# Reshaping a nanobody against Endonuclease III

The surface covered by this nanobody is a patchwork of helices and loops on Endonuclease III, a DNA repair enzyme, here from the PVC group of bacteria. It includes charged residues, a hydrophobic stretch ending in a histidine, and exposed backbone groups. All structures here are models, and every verdict on binding comes from a calculation, not an experiment.

Target sequence, possibly a single domain of the protein: MNRIVSVIKKAERELKRTEIKNHTIGAYLSDPYQILIAGILSSRTRDDVTFYASKRLFSVAASPRKLVKLSLKQIYKLIRPVGFYRKKSKNILKVSRALIRDFGSKVPQSQDDLLKLPGVGSKTANLVLSLLYHKPFICVDTHVHRVFNRLGLVSTPKPQETERALRLLVPKKYWSRINPVFVLFGQNICLPLSPYCSRCKLRSLCKRKGVKYAR

Starting nanobody: QVQLQESGGGLVQTGGSLRLSCKASGRTSNMQSVAWSRQAPGKQREFVASIIWSSDNTYYSGSVKGRFTVSRDNAKETVYLQMNDLKPEDSAVYYCAALVLVKSRGFDFALEYWGRGTQVTVSS

This is the structural model for those sequences.
């Protein structure tokens, strides 16, 4: 059965062969607070923009107690050109104050508490929880969603439905590999526009659904 | 490679205490976090406690909060689980697991390494 396992292993080999740099949050951050903040910054923002903004921000303030000492103006400078940076600056201050006030300066341990924080969606909450509990979750963003639909392994309209479908199709031991592999694959090979199908090692396993033009 | 070895398990009476150790060896320089999990016969493995390397923040399951404490000693590359006020339902094999950042050309991610486990038995 394991066409999906073959897909995962081939995608990993392709990424290693091409030496593609991984700018996904989980690849460069391992602190739950930093993942939480970077997750808020990443909404509707390119991963490379988020990566450099997070590095600048965390070089100055990598904890709730340090972040709440920054002014909005200081935060604007640190996180530009992240999309919606004024609102995101307010949100990360608000989140950091809430962590200090209600959670002993620690990141909340439940999905319900995480989802109540402004700017925190299920993707960010699941990534935080997977780090805290050493438990695999499947984090599905637009890249993972696009790649698995193009492969023909799912036929789903939104990332949330893709996440549910992948939970049924993917053996649990591979769940934690889905996001870091296929976000990177989607950013560098299976691009939103004109994917590099001619050099894609998944081509023999791919139905190319919805692919009109390819490189 | 990272190798993990748990120790400190044994038989203890209800209300007693034990301290488990998780000694890390090998290529430990990129350890990101350590978690303790446990598995009782016929049950699924469940999370117990974790410690995050960058902040020393600790996290606990609801069933052990207030009774168990996780800590680390960087000089000895050892993580401890202090278990107080033990109950029969705490009887299990206790495992430690480490997340270690693996750097590869162009592709980095954290891998989990697991110890062999140590038995804790709490008699009533």
């Amino acid at each position: 059965m394991n066409r999906i396992v073959s897909v995962i292993k081939k995608a990993e080999r392709e990424l290693k062969r091409t030496e593609i740099k991984n700018h996904t949050i989980g690849a460069y951050l391992s602190d739950p607070y930093q993942i939480l903040i970077a997750g808020i910054l990443s909404s509707r923002t390119r991963d490379d923009v988020t990566f450099y903004a997070s590095k600048r921000l965390f070089s100055v303030a990598a904890s709730p107690r340090k972040l709440v000492k920054l002014s909005l103006k200081q935060i604007y400078k640190l996180i530009r050109p992240v999309g919606f940076y004024r609102k995101k600056s307010k949100n990360i201050l608000k989140v950091s104050r809430a962590l200090i006030r209600d959670f002993g300066s620690k990141v909340p341990q439940s999905q319900d508490d995480l989802l109540k924080l402004p700017g925190v969606g299920s993707k960010t909450a699941n990534l935080v929880l997977s780090l805290l509990y050493h438990k695999p979750f499947i984090c599905v963003d637009t890249h993972v969603h696009r790649v698995f639909n193009r492969l023909g392994l799912v036929s789903t309209p939104k990332p949330q439905e893709t996440e549910r479908a992948l939970r049924l199709l993917v053996p649990k031991k591979y769940w934690s590999r889905i996001n870091p592999v296929f976000v990177l694959f989607g950013q560098n090979i299976c691009l939103p526009l004109s994917p590099y199908c001619s050099r894609c090692k998944l081509r023999s396993l791919c139905k190319r659904k919805g692919v009109k033009y390819a490189r | 490679q990272v190798q993990l070895q748990e120790s400190g398990g044994g038989l203890v009476q209800t209300g007693g205490s034990l301290r488990l150790s998780c000694k890390a060896s090998g290529r430990t320089s990129n350890m990101q976090s350590v978690a303790w999990s446990r598995q009782a016969p016929g049950k699924q493995r469940e999370f117990v406690a974790s410690i995050i390397w960058s902040s020393d923040n600790t996290y606990y399951s609801g069933s052990v909060k207030g009774r168990f404490t996780v800590s680390r000693d960087n000089a000895k590359e050892t993580v401890y689980l202090q278990m107080n006020d033990l109950k029969p339902e705490d009887s299990a094999v206790y495992y430690c697991a480490a997340l270690v950042l693996v750097k590869s050309r162009g592709f980095d991610f954290a891998l989990e390494y697991w110890g062999r486990g140590t038995q804790v038995t709490v008699s009533s």

Residues are numbered sequentially along each chain, without an antibody numbering scheme. Every swap is in the binder, and each mutant is built on and compared with the current lead, which at first is the starting nanobody.

In the starting model, the binder's CDR1 loop meets target S30 and H134. CDR2 lies along target D31, P32, K106, Q109 and L132, while CDR3 reaches target E19, H134 and V181. The framework residue F47 rests against target Y133.

## The binding loops and their surroundings

What happens with S33I + S55R, in CDR1 and CDR2?

Result: The pair is predicted to impair binding severely, and the current lead stays. Binder S33 hydrogen-bonds to target H134, whereas S55 only grazes target D31. Isoleucine has no hydroxyl to make that bond, and arginine adds considerable bulk. The mutant cannot be placed reliably on the target, so its contacts are unknown, and the loss cannot be assigned to either swap alone.

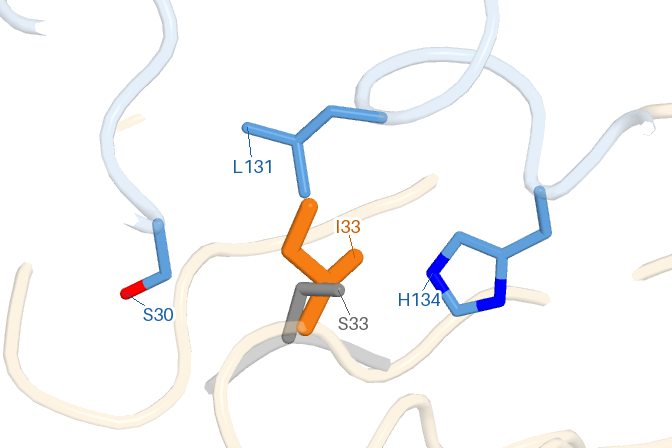
S33I is shown with the mutant laid onto the earlier pose near target S30, L131 and H134, with the old side chain gray, the new one orange and target residues blue. Dashes in these pictures mark polar contacts in a single prediction; the text goes by what most predictions agree on, which may be fewer bonds.

How does D108A, in CDR3, compare?

Result: Predicted affinity is essentially unchanged, and the swap is not kept. Both aspartate and alanine merely brush target N22 and A27. The negative charge apparently contributes little at this marginal position.

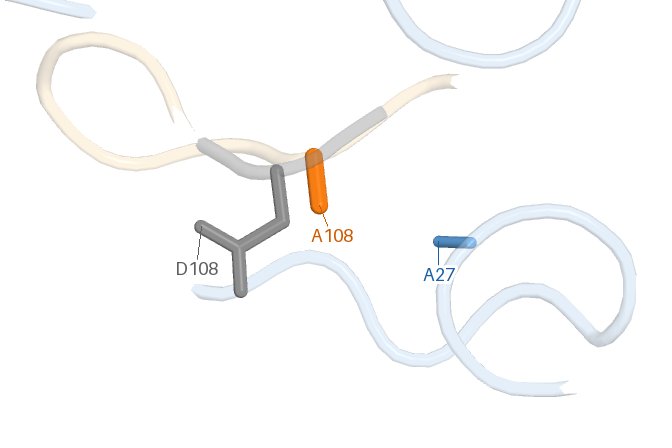
D108A is shown beside target A27.

What does L111E do further along CDR3?

Result: Predicted affinity increases, and this mutant becomes the current lead. The leucine has no consistent partner on the target, but glutamate forms a salt bridge with R177, on a target helix. The binder also settles into a different position: its Q32 and L99 now lie against target L131, and its S33 gains a hydrogen bond to the L131 backbone. Pairing opposite charges plausibly drives the gain, though these other contacts may share in it.

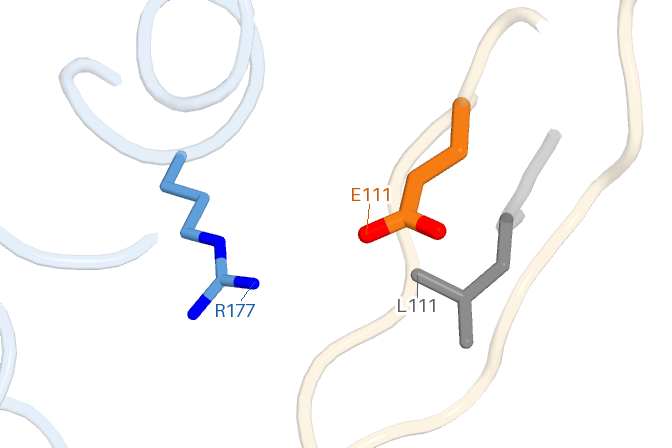
L111E is shown with target R177.

How does the design respond to S54T in CDR2?

Result: The modelled interface is about as good as before, so the current lead keeps its serine. Binder S54 hydrogen-bonds to target D31, while threonine makes only glancing contact with S30 and D31. That the bond can go at so little cost suggests it is a minor part of the interface.

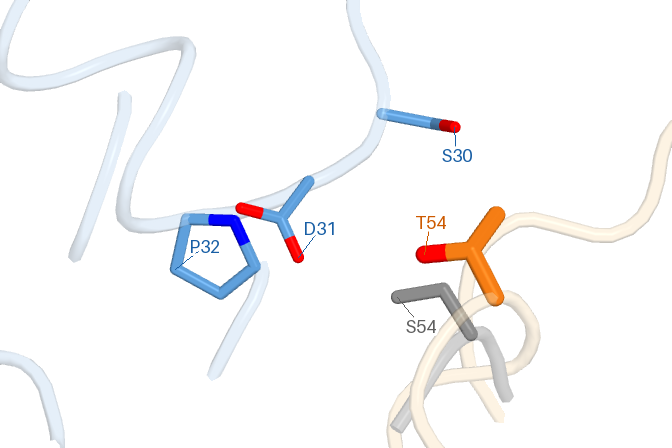
S54T is shown near target S30, D31 and P32.

## CDR1 and CDR3, facing target H134 and R177

What follows from combining S33T + F109N, in CDR1 and CDR3?

Result: There is a large predicted loss, and neither swap is carried forward. In the current lead, binder S33 hydrogen-bonds to both target H134 and the backbone of L131, and binder F109 lies against target S176 and R177. Threonine keeps a hydroxyl but adds a methyl group, while asparagine replaces a broad aromatic ring with a small polar amide. No dependable model of the complex emerges, and either swap could be responsible.

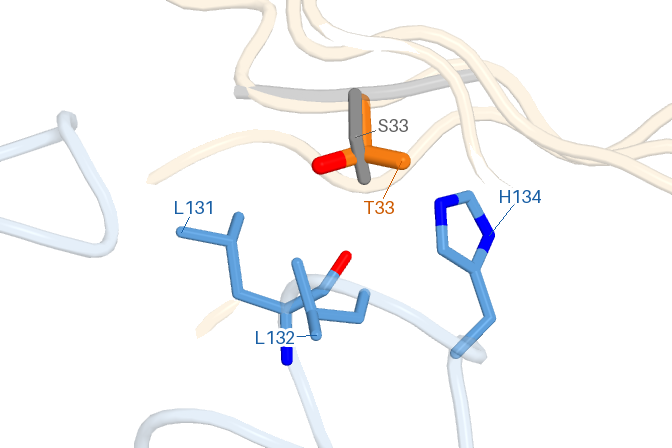
S33T is shown with the mutant laid onto the earlier pose, near target L131, L132 and H134.

What about S33F on its own?

Result: Predicted affinity falls sharply, and the current lead stands. Phenylalanine can make neither of the serine's side-chain hydrogen bonds, and it needs much more room between target L131 and H134. The mutant has no trustworthy docked position, so crowding is only an inference. This time, however, the loss traces to position 33 alone.

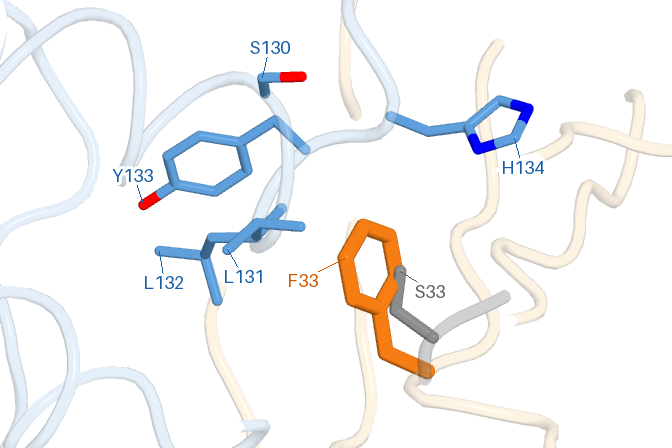
S33F is shown among target S130, L131, L132, Y133 and H134.

What is the effect of L99V, near the start of CDR3?

Result: The modelled interface deteriorates, and the leucine stays. Binder L99 spans target L131 and H134, whereas the shorter valine reaches only H134. Binder Q32 and S33 also lose their hold on L131, and the salt bridge from binder R105 to target E12 disappears. Both side chains are hydrophobic, so the difference probably lies in leucine's reach and shape.

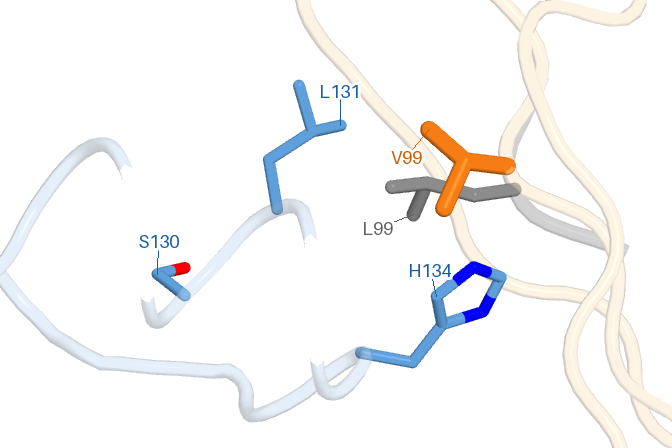
L99V is shown beside target S130, L131 and H134.

How does F109Q fare as a single swap in CDR3?

Result: It is predicted to impair binding greatly and is set aside. The phenylalanine ring covers part of target S176 and R177, whereas the glutamine mutant yields no credible binding arrangement. An aromatic face can lie along an arginine side chain and shield it from water, which a flexible amide probably does less well. This loss also shows that the earlier S33T + F109N result need not be due to the threonine.

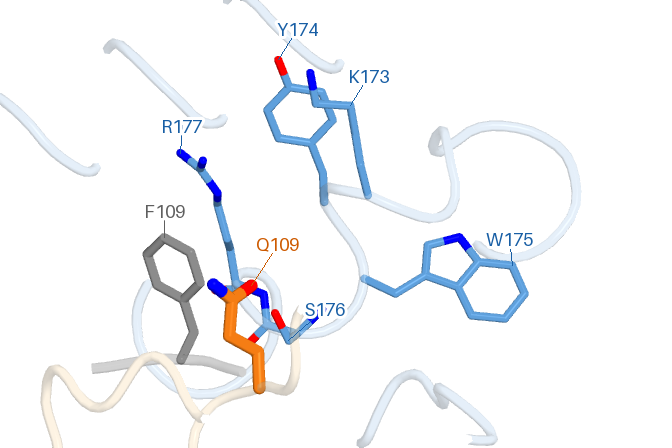
F109Q is shown with the mutant laid onto the earlier pose, beside target K173, Y174, W175, S176 and R177.

## Around the bases and tips of the loops

What does W53M bring to CDR2?

Result: Predicted affinity is higher, and W53M joins L111E in the current lead. Neither tryptophan nor methionine keeps up any contact with the target. Nearby, binder S54 gains close contact with target D31 and binder N57 with target K106, while binder F107 loses contact with target E12. A slimmer, more flexible side chain may let CDR2 settle differently, but no direct contact explains the gain.

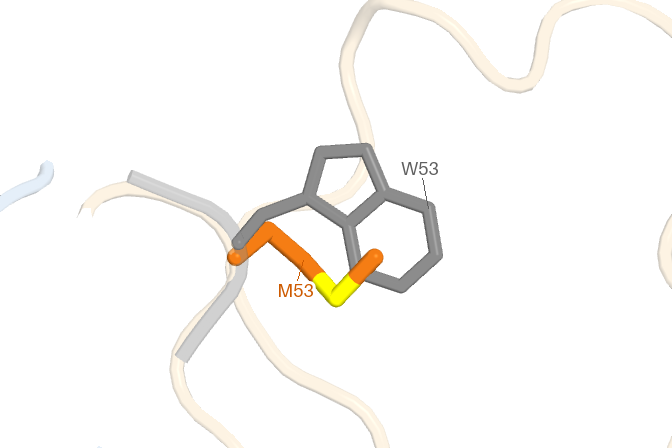
W53M is shown with no target residue close enough to be drawn.

How does S33L, in CDR1, affect the design?

Result: Predicted affinity is much lower, and the serine is retained. Leucine does sit against target L131 and H134, but nonpolar contact takes the place of the hydrogen bonds to them. Binder S54 also loses its close contact with target D31, and binder R105 comes away from target E12 and K16. Taken with S33F, this suggests that the site needs small size, a hydroxyl, or both, even though a target leucine lies next to it.

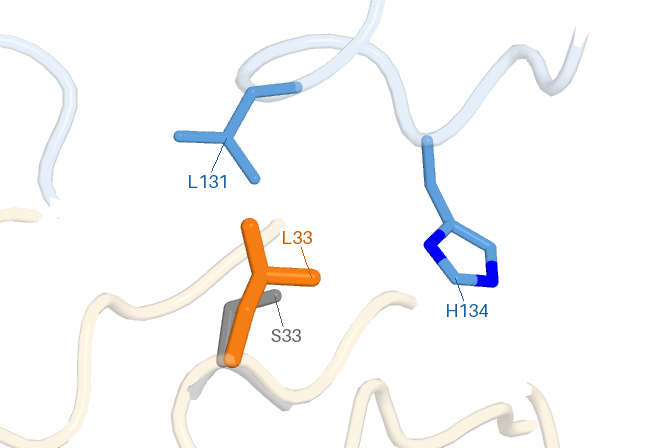
S33L is shown with target L131 and H134.

What happens when CDR3 carries F109E?

Result: The modelled interface deteriorates badly, and the current lead is unchanged. Binder F109 at this stage lies against target E12, R177, P180 and V181. Glutamate could in principle pair with R177, but it would also bring a charge toward E12 and the nonpolar P180 and V181. Its actual contacts are unknown because the prediction cannot settle on a placement. As with glutamine, the likeliest cause is loss of the large hydrophobic ring.

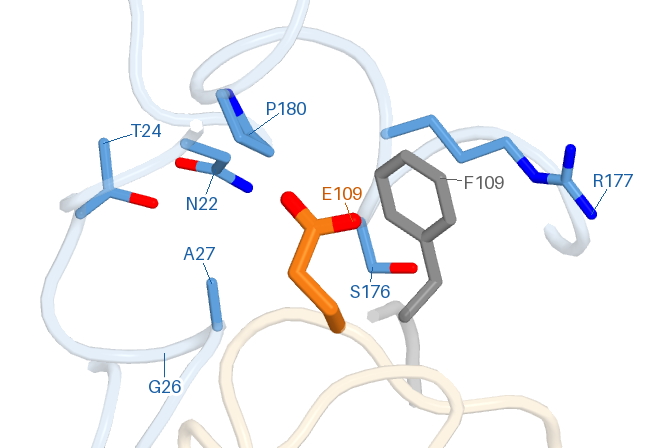
F109E is shown with the mutant laid onto the earlier pose, near target residues including N22, S176, R177 and P180.

What comes of A98H, at the base of CDR3?

Result: The swap gives a predicted loss and is dropped. Alanine just skims target H134, and the larger histidine finds no lasting contact with the target. The binder moves, separating its S54 from target D31 and its R105 from target R13 and K16. The added bulk may disturb the base of the loop, although the contacts do not establish this.

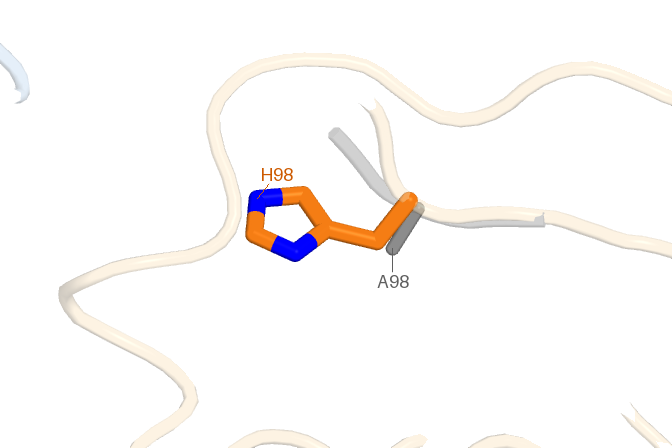
A98H is shown with the old binder laid onto the new pose and no target residue close enough to be drawn.

## The binder's face along target K106, Y133 and H134

How does A35V, at the end of CDR1, compare with the current lead?

Result: It is predicted to improve binding and is carried forward with L111E and W53M. Alanine touches target H134, and valine keeps that contact while extending to target Y133. Its extra methyl groups probably fill space beside the two rings. The gain comes despite binder F109 losing contact with target E12.

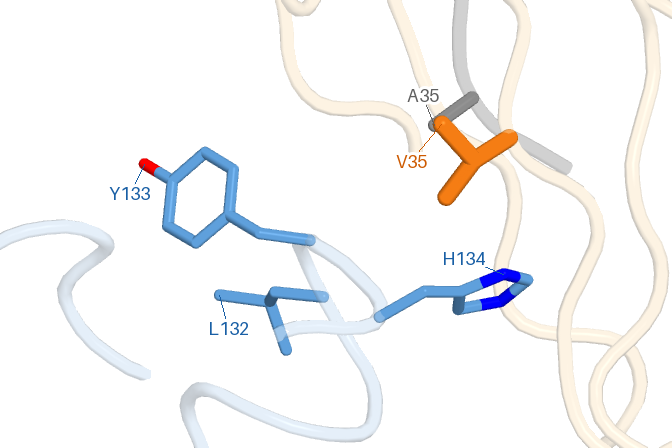
A35V is shown beside target L132, Y133 and H134.

What does T58E do in CDR2?

Result: Predicted affinity hardly moves, so the threonine remains. Both residues hydrogen-bond to target K106 through their own backbone, which can explain why the side chain matters little. Glutamate forms no salt bridge with the lysine: opposite charges need suitable geometry as well as nearness.

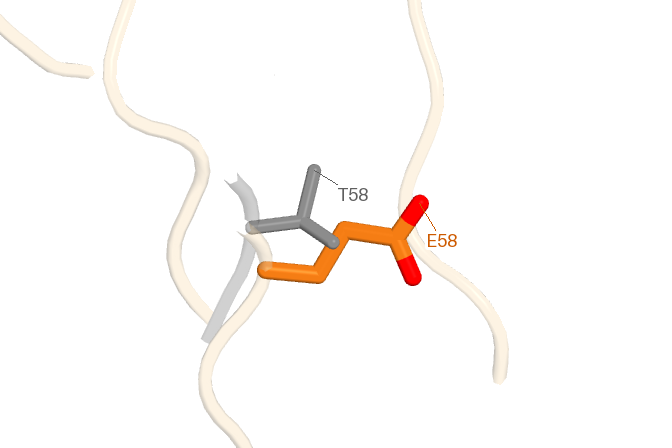
T58E is shown with no target residue close enough to be drawn.

What is the outcome of A110V + E112I, both in CDR3?

Result: The modelled interface improves, and both swaps enter the current lead. Binder position 110 keeps its backbone hydrogen bond to target S176. At position 112, glutamate both touches and hydrogen-bonds to target H134, while isoleucine keeps only the nonpolar contact.

Elsewhere, binder Q32 and S54 gain hydrogen bonds to the backbone of target S30, with S54 also nestling against that residue. Binder S54 gives up its bond to target D31, N57 leaves target K106, and Y59 loses its bond to the backbone of target V107. A more hydrophobic setting for H134 may help, but neither swap is tested alone, so the credit belongs to the pair.

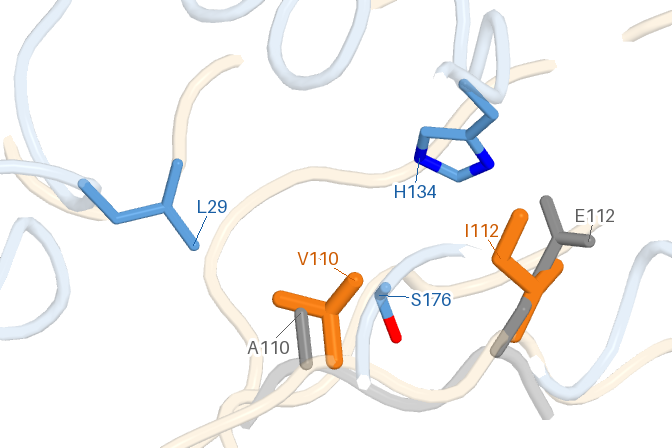
A110V + E112I is shown with target L29, H134 and S176.

## The whole interface

The best design carries A35V + W53M + A110V + L111E + E112I. Its predicted affinity is far higher than that of the starting nanobody, and its interface is modelled with confidence.

Final nanobody: QVQLQESGGGLVQTGGSLRLSCKASGRTSNMQSVVWSRQAPGKQREFVASIIMSSDNTYYSGSVKGRFTVSRDNAKETVYLQMNDLKPEDSAVYYCAALVLVKSRGFDFVEIYWGRGTQVTVSS

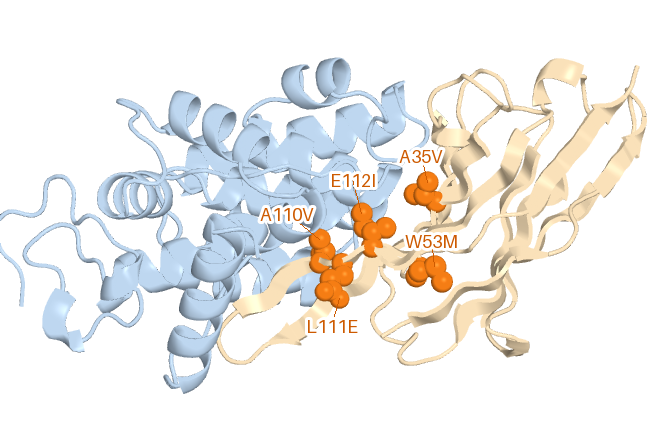
The whole final complex is shown with the target pale blue, the binder pale orange and the side chains that differ from the start as orange spheres.

## What this target wants from a binder

Around target L131 to H134, the predictions favor small polar residues surrounded by well-fitted hydrophobic ones. Binder S33 hydrogen-bonds to H134 and the L131 backbone, and S50 to the L132 backbone. Valine suits binder position 35, and leucine at 99 spans L131 and H134. Binder F47, I52, Y59 and I112 complete the cover, though the first three are untested and I112 is supported only together with V110.

Along the target helix bearing R177, the predictions favor phenylalanine at binder position 109 and glutamate at 111, with the backbone of 110 bonding to S176. The untested binder F107 covers target E12, L15, P180 and V181 nearby. At the margins, methionine is preferred to tryptophan at binder position 53, while positions 54, 58 and 108 tolerate the swaps tried without benefit.

The predictions argue against bulky hydrophobic residues at binder position 33, polar or acidic replacements for F109, a shorter side chain at 99, and histidine at 98.